# Designing a minibinder against a bacterial adenylyltransferase

The surface this binder covers is a patchwork of loops, helices and a few strand residues, with charged and nonpolar side chains close together. It belongs to bacterial D-glycero-beta-D-manno-heptose 1-phosphate adenylyltransferase.

Target sequence: MINTQSKIFENLPPALEVIHQWQAAGDKIVFTNGCFDILHLGHVDHLEKARHLGNKLVLGLNTDSSICRLKGPERPLQDEMSRARVMASLLFVDMVILFSEDTPYELIAAIKPDILVKGDDYAIENIVGHDIVQKNGGIVKTITLVQGYSTTRIIEKIKKQIKS

Starting binder, 92 residues: MSEILRTVRERLRSASDQDLDWLAKALRSEAKKKGGELTPSEYFKVFVKMFFGDPGDSEDLDYSEEEMAEAGRVVRAAVRRAEARMAARAAR

Predicted starting complex, target first:
């Protein structure tokens, strides 16, 4: 049966136990991270393509506190458990791990994914954790982002419609 | 305000020279796209994109221009110091 809650981990040790079982079974682990506040096509397309690079997609999800620190006091628009459950409901997301650090470096170092994914607006050598992944024999990939979709564009469209 | 500056300073303090070189390259790429010098607030925006990462949503920020500019000046200073260190090392 489908159990989206079982995909969500607030603590790293239990998540690592699952990841290690997957690796022992020969699964290739894909990792990416983000806030994923208001879900849009840019998120869905990016994550689906990332999942196709391997066998399991592990999503590092920023906590509310880390988003607030870096994006500002009115962010995120949706709390971390809501964001986690929404992301865990996607067919191509196999695990969601909450993390509070400002970057995913420590999470990547612990997971040692086979494939690290970012958007194509990054040069590979500019991606946090690329050194760890490549040193351990994994690969770093970029995936083209679908243009025209963003949380900001959604907010601005709503504001415009309310005013008109 | 003190939280954004503390966070930026802590991240920059723990960053390697390689991390800061990556940030410097990203900043130069953005300046080239713009066709000119980046503003202090633009330094902060590139910092968030490089160290935080948020596919498709890196521009979704809720800080005043003044807050971002202050944080961006801290980023700029750290990058300039790292570039000077790397230039001095290469000259040896």
């Amino acid at each position: 049966m489908i159990n989206t809650q079982s995909k969500i981990f607030e603590n790293l040790p239990p998540a690592l136990e699952v990841i290690h079982q997957w690796q022992a079974a020969g699964d290739k682990i894909v990792f990416t991270n983000g806030c994923f506040d208001i879900l849009h096509l840019g998120h869905v397309d990016h994550l689906e393509k990332a999942r196709h690079l391997g066998n399991k997609l592990v999503l590092g999800l920023n906590t509310d506190s880390s988003i607030c620190r870096l994006k500002g006091p009115e962010r995120p628009l949706q709390d971390e458990m809501s964001r986690a459950r929404v992301m865990a409901s996607l067919l191509f997301v196999d695990m969601v791990i909450l993390f509070s650090e400002d970057t995913p470096y420590e999470l990547i170092a612990a997971i040692k994914p086979d494939i690290l994914v970012k958007g194509d607006d990054y040069a590979i050598e500019n991606i946090v954790g690329h050194d760890i992944v490549q040193k351990n024999g994994g690969i770093v990939k970029t995936i083209t982002l679908v243009q025209g979709y963003s949380t900001t564009r959604i907010i601005e469209k709503i504001k415009k419609q309310i005013k008109s | 305000m003190s939280e954004i500056l503390r966070t930026v300073r802590e991240r920059l303090r723990s960053a390697s020279d390689q991390d800061l070189d990556w940030l410097a390259k990203a900043l130069r790429s953005e300046a080239k796209k713009k066709g000119g010098e980046l503003t202090p607030s633009e330094y902060f925006k590139v910092f968030v994109k490089m160290f935080f990462g948020d596919p498709g949503d890196s521009e979704d920020l809720d800080y005043s221009e003044e807050e971002m500019a202050e944080a961006g000046r801290v980023v700029r200073a750290a990058v300039r110091r790292a570039e000077a260190r790397m230039a001095a090392r290469a000259a040896r």

The binder meets this surface with three helices and a long loop. All structures and effects on binding here are computational predictions, not measurements. Each round makes substitutions in the best binder so far, called the reference, and is compared with it. Contact partners are always target residues.

1. Are tryptophan 22 to leucine and alanine 26 to glutamine harmful or helpful? In the binder's second helix, the tryptophan touches Asn126 and His130 and hydrogen-bonds to the Glu125 backbone, while the alanine has no steady partner. Helpful, by prediction, and both are kept. Leucine preserves the packing, and glutamine reaches Tyr122 and hydrogen-bonds to Asn126, which may account for the gain.

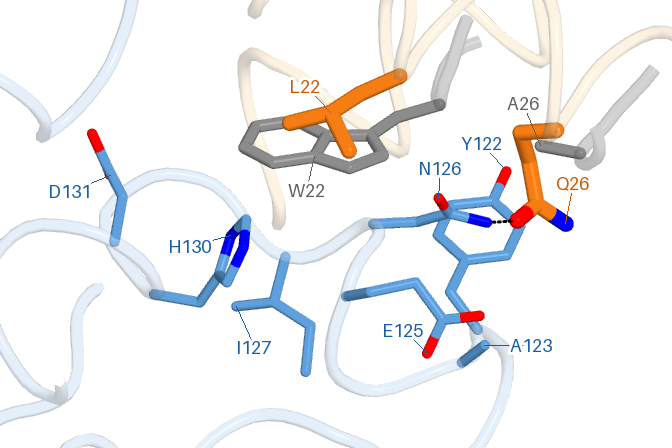
Tryptophan 22 to leucine and alanine 26 to glutamine near target Tyr122, Asn126 and His130, with old side chains gray, new ones orange and target residues blue. The close-ups each come from a single predicted structure, whose polar contacts are dashed; the text goes by what most predictions agree on, which may be fewer bonds.

2. Phenylalanine 51 rests against Thr103, and aspartate 57 hydrogen-bonds to His40, His43, Lys71 and Thr151. True or false: changing both to glutamate weakens predicted binding? True, so the reference stands. The binder's Glu57 keeps most of those bonds, but its Glu51 lands beside Asp102, where like charges probably repel.

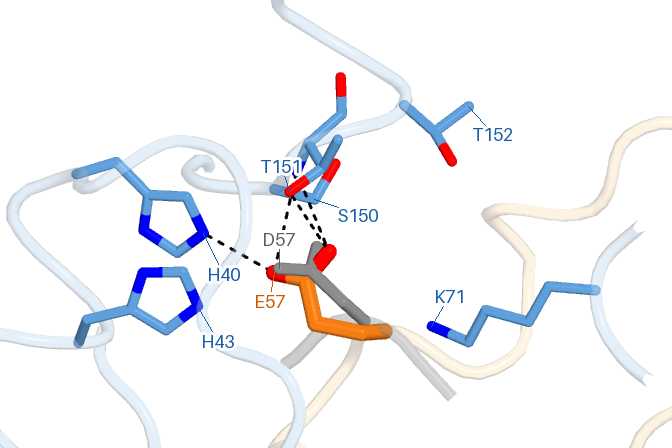
Aspartate 57 to glutamate near target His40, His43 and Thr151.

3. How do methionine 50 to histidine, aspartate 54 to leucine and aspartate 60 to glutamine rate? The methionine touches Asn126, and the aspartates form salt bridges with Lys71 and Arg75, respectively. Very harmful, most likely, and none is kept. The binder cannot be placed reliably, so the loss of those charge pairs is only a possible cause.

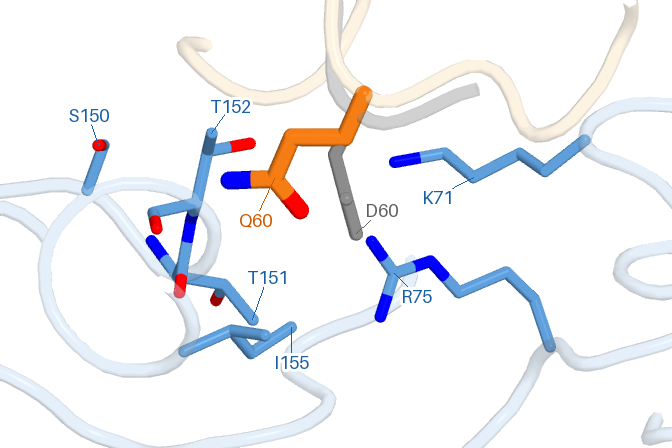
Aspartate 60 to glutamine near target Lys71, Arg75 and Thr151.

4. Do arginine 11 to leucine, serine 14 to arginine and phenylalanine 52 to leucine help or hurt? In the first helix, the arginine touches Thr103 and the serine has no regular contact. The loop's phenylalanine sits among Cys35, Asn62, Ile67, Leu70 and Lys71. They are predicted to help greatly, and all carry forward. The binder's Leu11 meets Leu70 and Asp102, its Arg14 forms a salt bridge with Asp102 despite nearby Arg69, and its Leu52 adds Ser66 to the old contacts. Better fit and charge pairing may both contribute.

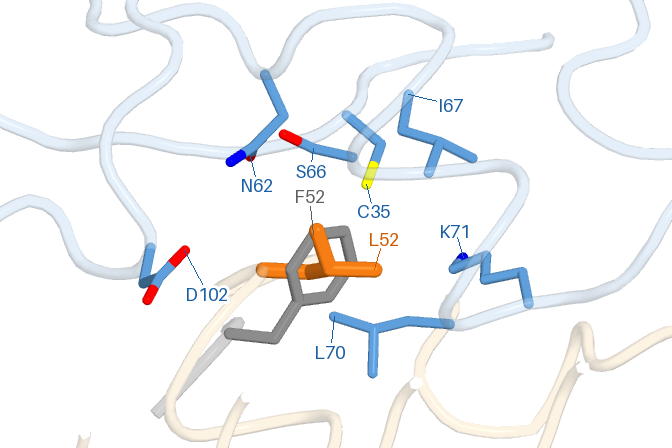
Phenylalanine 52 to leucine among target Cys35, Ile67 and Leu70.

5. Leucine 22 touches Asn126 and Val128, valine 48 touches Leu70, and aspartate 62 makes a backbone-to-backbone hydrogen bond with Lys71. True or false: changing them to methionine, isoleucine and proline, respectively, lowers predicted binding? True, by a wide margin, so they are dropped. Methionine and isoleucine only graze the target. Proline still touches Lys71 but loses the bond, plausibly because its ring restricts the backbone and leaves no amide hydrogen.

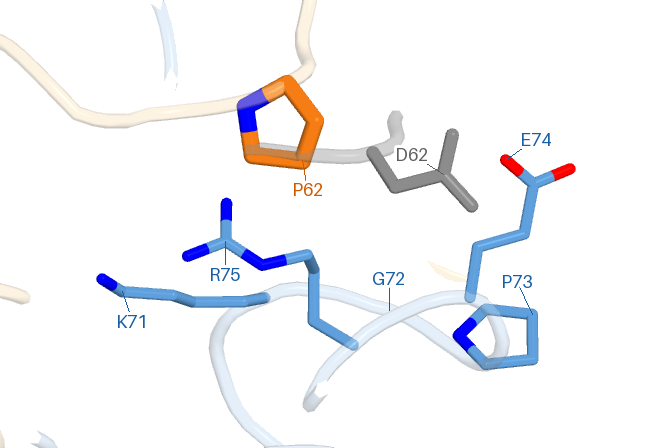
Aspartate 62 to proline beside target Lys71 through Arg75.

6. What is the verdict on aspartate 54 to lysine with glutamate 59 to aspartate? The loop's aspartate touches Cys35 and pairs with Lys71, while its glutamate brushes Thr152. Most likely very harmful, and the reference stays. No dependable complex emerges, though a positive charge near Lys71 could be unfavorable.

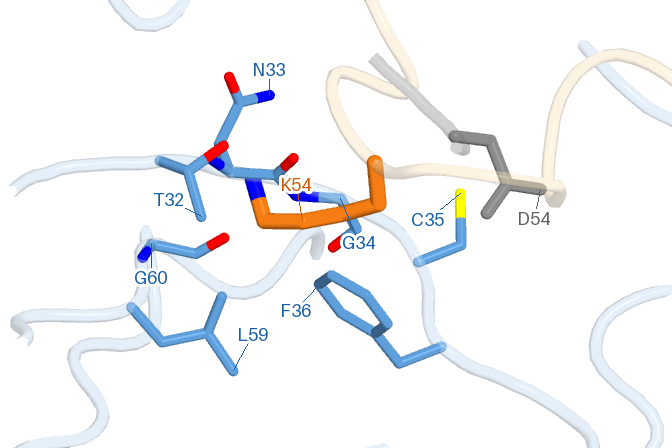
Aspartate 54 to lysine, laid onto the reference's pose, near target Asn33, Cys35 and Phe36.

7. Are leucine 52 to proline and aspartate 62 to lysine helpful or harmful? The leucine fills the pocket by Ile67 and bonds through its backbone to Asn33. The aspartate lies against Gly72, Glu74 and Arg75. Strongly harmful in the prediction, so neither stays. The binder's placement is uncertain, but proline may distort the loop and lysine may repel Arg75.

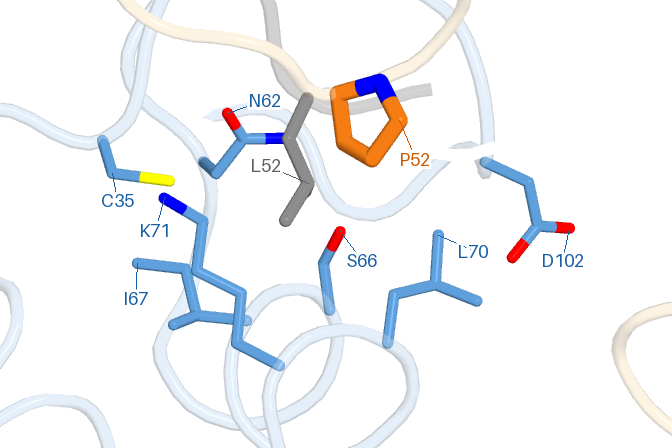
Leucine 52 to proline near target Cys35, Asn62 and Ile67.

8. Proline 55 nestles against Phe36 and His46, and aspartate 62 bonds to the backbones of Lys71 and Glu74. True or false: changing both to tyrosine reduces modelled binding? True, sharply, and the reference holds. The binder's Tyr55 reaches Gly42, Gly119 and Leu145, and its Tyr62 keeps the Lys71 bond. However, its Leu52 loses Asn62 and Ser66, suggesting that the bulky rings displace the loop.

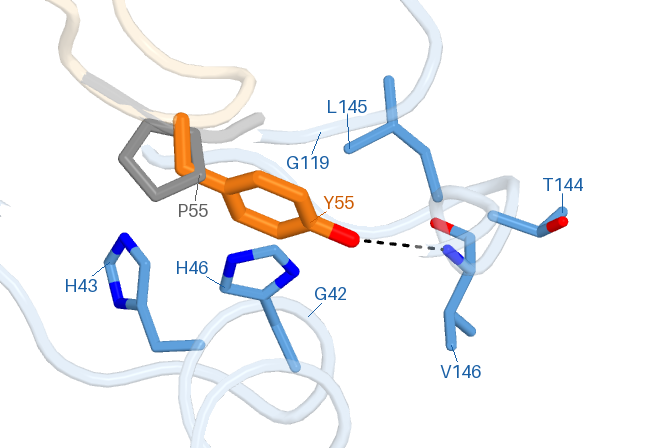
Proline 55 to tyrosine near target Gly42, His46 and Leu145.

9. How should leucine 52 to alanine with aspartate 54 to leucine be rated? Both original residues contact Cys35 and Lys71. Very damaging, most likely, and both are set aside. There is no trustworthy structure to inspect, but alanine would probably leave the pocket underfilled.

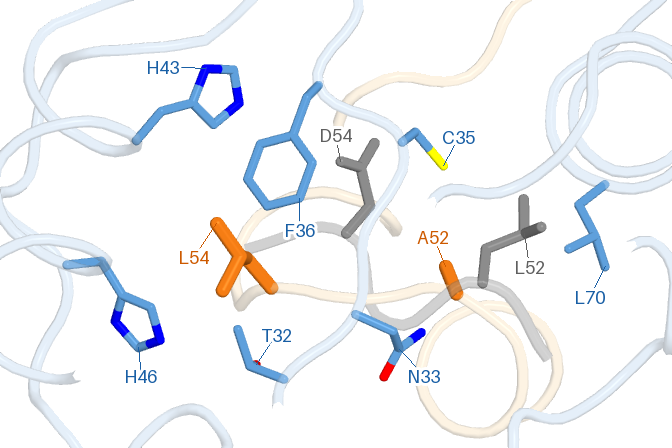
Leucine 52 to alanine and aspartate 54 to leucine near target Cys35, Phe36 and Leu70.

10. Does serine 29 to histidine hurt or help? The serine, in the second helix, only skims Ala123 and Asn126. It is predicted to help and joins the reference. Histidine settles against Ala123, and the binder's Gln26 gains a hydrogen bond to that residue's backbone. The larger side chain seems to close a gap.

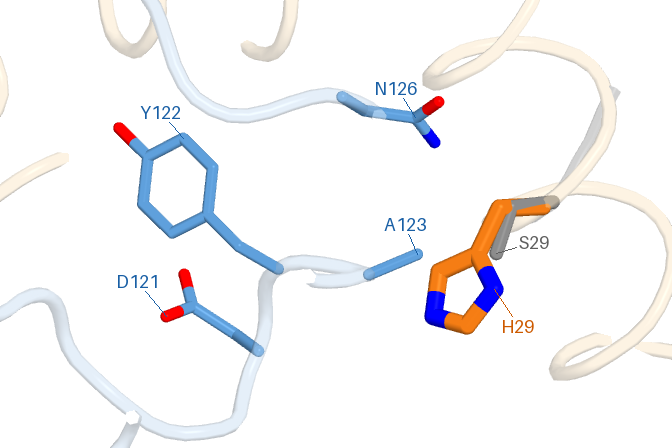
Serine 29 to histidine near target Ala123 and Asn126.

11. Leucine 11 touches Leu70 and Asp102, aspartate 54 contacts Cys35 and Lys71, and leucine 61 leans on Lys71. True or false: changing them to arginine, asparagine and valine, respectively, weakens computed binding? True, substantially, so none is retained. Arginine gains a salt bridge with Asp102 and valine still touches Lys71. Asparagine bonds to the Cys35 and Phe36 backbones but loses the Lys71 bridge. These mixed changes do not clearly explain the drop.

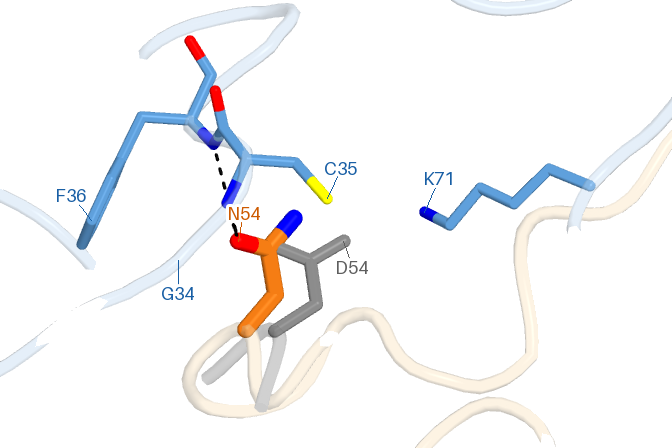
Aspartate 54 to asparagine near target Cys35, Phe36 and Lys71.

12. How do leucine 11 to valine, methionine 50 to arginine and aspartate 60 to asparagine fare? The leucine contacts Leu70 and Asp102, the methionine grazes Tyr122 and Val128, and the aspartate pairs with Arg75. Very poorly, most likely, leaving the reference unchanged. Valine loses Leu70, and asparagine reduces the salt bridge to a hydrogen bond. Arginine reaches Asn126 and Val128 while the binder's Leu22 loses both, perhaps through crowding.

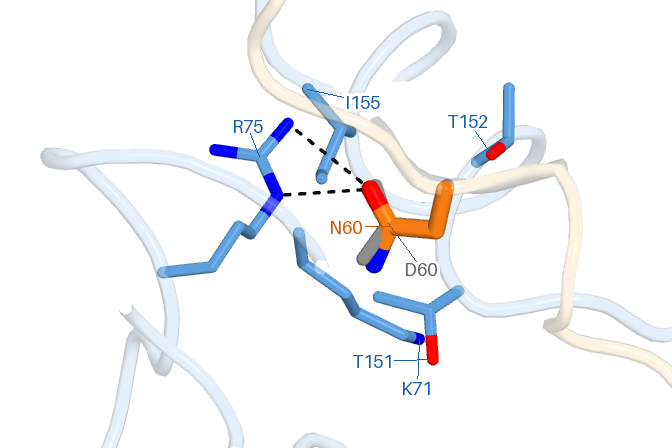
Aspartate 60 to asparagine near target Arg75 and Thr151.

13. Are leucine 52 to tyrosine and aspartate 57 to glutamate harmful or helpful? The leucine occupies the Ile67 pocket, and the aspartate bonds to His40, His43, Lys71 and Thr151. Very harmful, by prediction, and both are discarded. Tyrosine loses Ser66, Ile67 and Lys71, while glutamate loses the His43 and Lys71 bonds. Either side chain may be too long for its site.

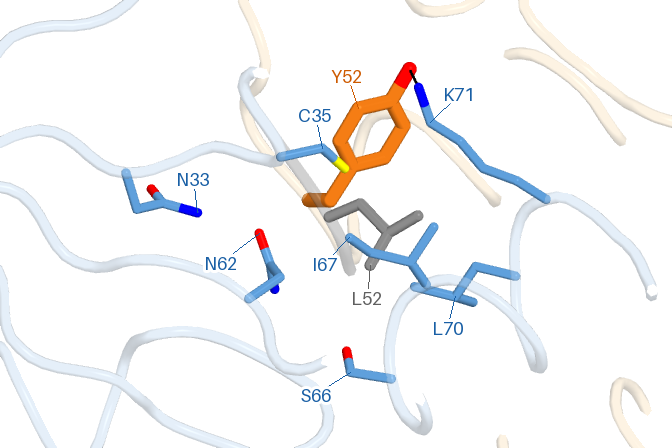
Leucine 52 to tyrosine near target Ser66, Ile67 and Lys71.

14. How do isoleucine 4 to leucine and aspartate 54 to glycine rate? The isoleucine has no lasting contact, while the aspartate bonds to the Cys35 backbone and pairs with Lys71. Beneficial, most likely, and both are adopted. Leucine just brushes Arg69, glycine makes a backbone hydrogen bond with Asn33, and the binder's Pro55 gains His43 and Leu145. Glycine's flexibility may let the loop resettle, with the binder's Asp57 and Asp60 now pairing with Lys71.

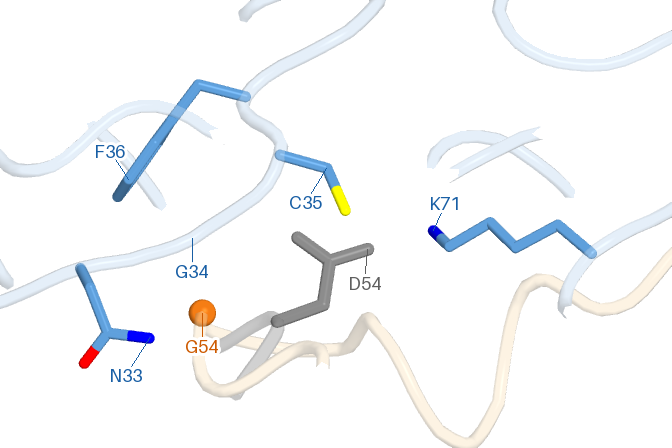
Aspartate 54 to glycine near target Asn33, Cys35 and Lys71.

15. Leucine 22 touches Asn126 and Val128, lysine 49 in the third helix pairs with Asp121, and glutamate 59 skims Thr152. True or false: changing them to methionine, histidine and tryptophan, respectively, lowers expected binding? True, by a lot, so the reference remains. Methionine and tryptophan keep similar contacts, while histidine hydrogen-bonds to Asp121 and Tyr122. The missing salt bridge is a plausible cause.

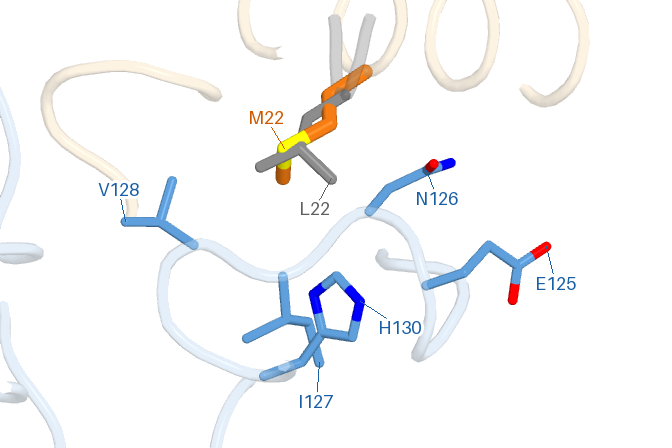
Leucine 22 to methionine near target Asn126 and Val128.

16. Is aspartate 57 to glycine helpful or harmful? The aspartate now bonds to the Cys35 backbone and forms a salt bridge with Lys71. Harmful, the prediction says, and it is not kept. Glycine offers only a backbone bond to Lys71, and the binder's Gly54 and Asp60 lose their links to Asn33 and Lys71, respectively. The aspartate apparently helps organize the loop.

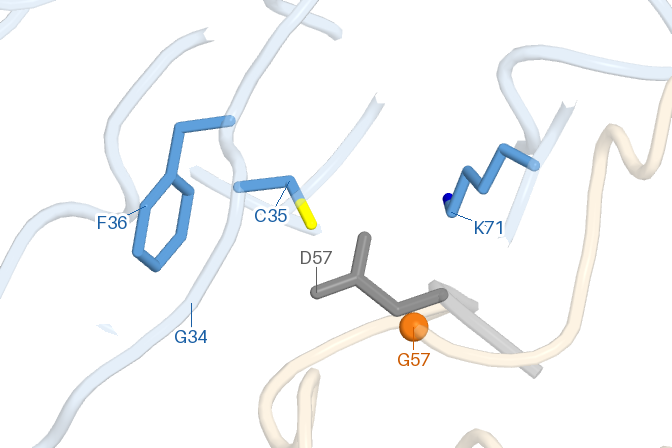
Aspartate 57 to glycine near target Cys35 and Lys71.

The best design is the one from round 14, which also carries the substitutions of rounds 1, 4 and 10. It is predicted to bind far better than the start.

Final sequence: MSELLRTVRELLRRASDQDLDLLAKQLRHEAKKKGGELTPSEYFKVFVKMFLGGPGDSEDLDYSEEEMAEAGRVVRAAVRRAEARMAARAAR

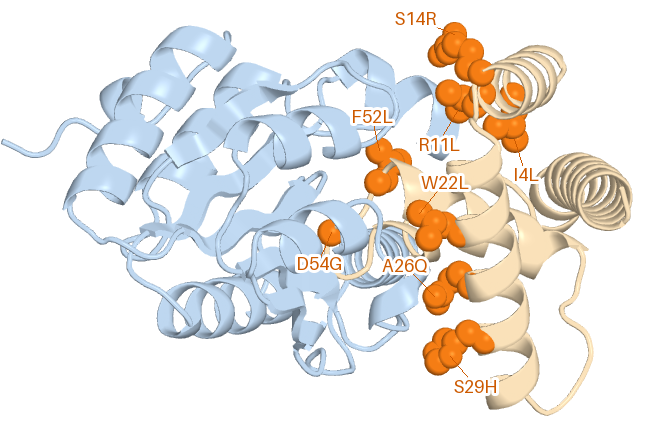
The whole final complex, with the target pale blue, the binder pale orange and side chains that differ from the start as orange spheres.

The predictions favor a binder loop that combines close fit with well-placed negative charge. That means leucine at 52 in the pocket by target Ile67, glycine at 54, proline at 55 against target Phe36 and His46, and aspartates at 57, 60 and 62 along target Lys71 and Arg75. On the binder's helices, they favor leucine at 11 and arginine at 14 near target Asp102, and lysine at 49 opposite target Asp121. Leucine at 22, glutamine at 26 and histidine at 29 cover the target's Ala123 to Val128 stretch.

Only positions 29 and 57 are tested alone, so the other preferences are inferred from combinations. With that caution, the predictions argue against proline at 52 or 62, alanine at 52, tyrosine at 52 or 55, removing the aspartate at 57, and placing a charge beside a like charge with no opposite partner.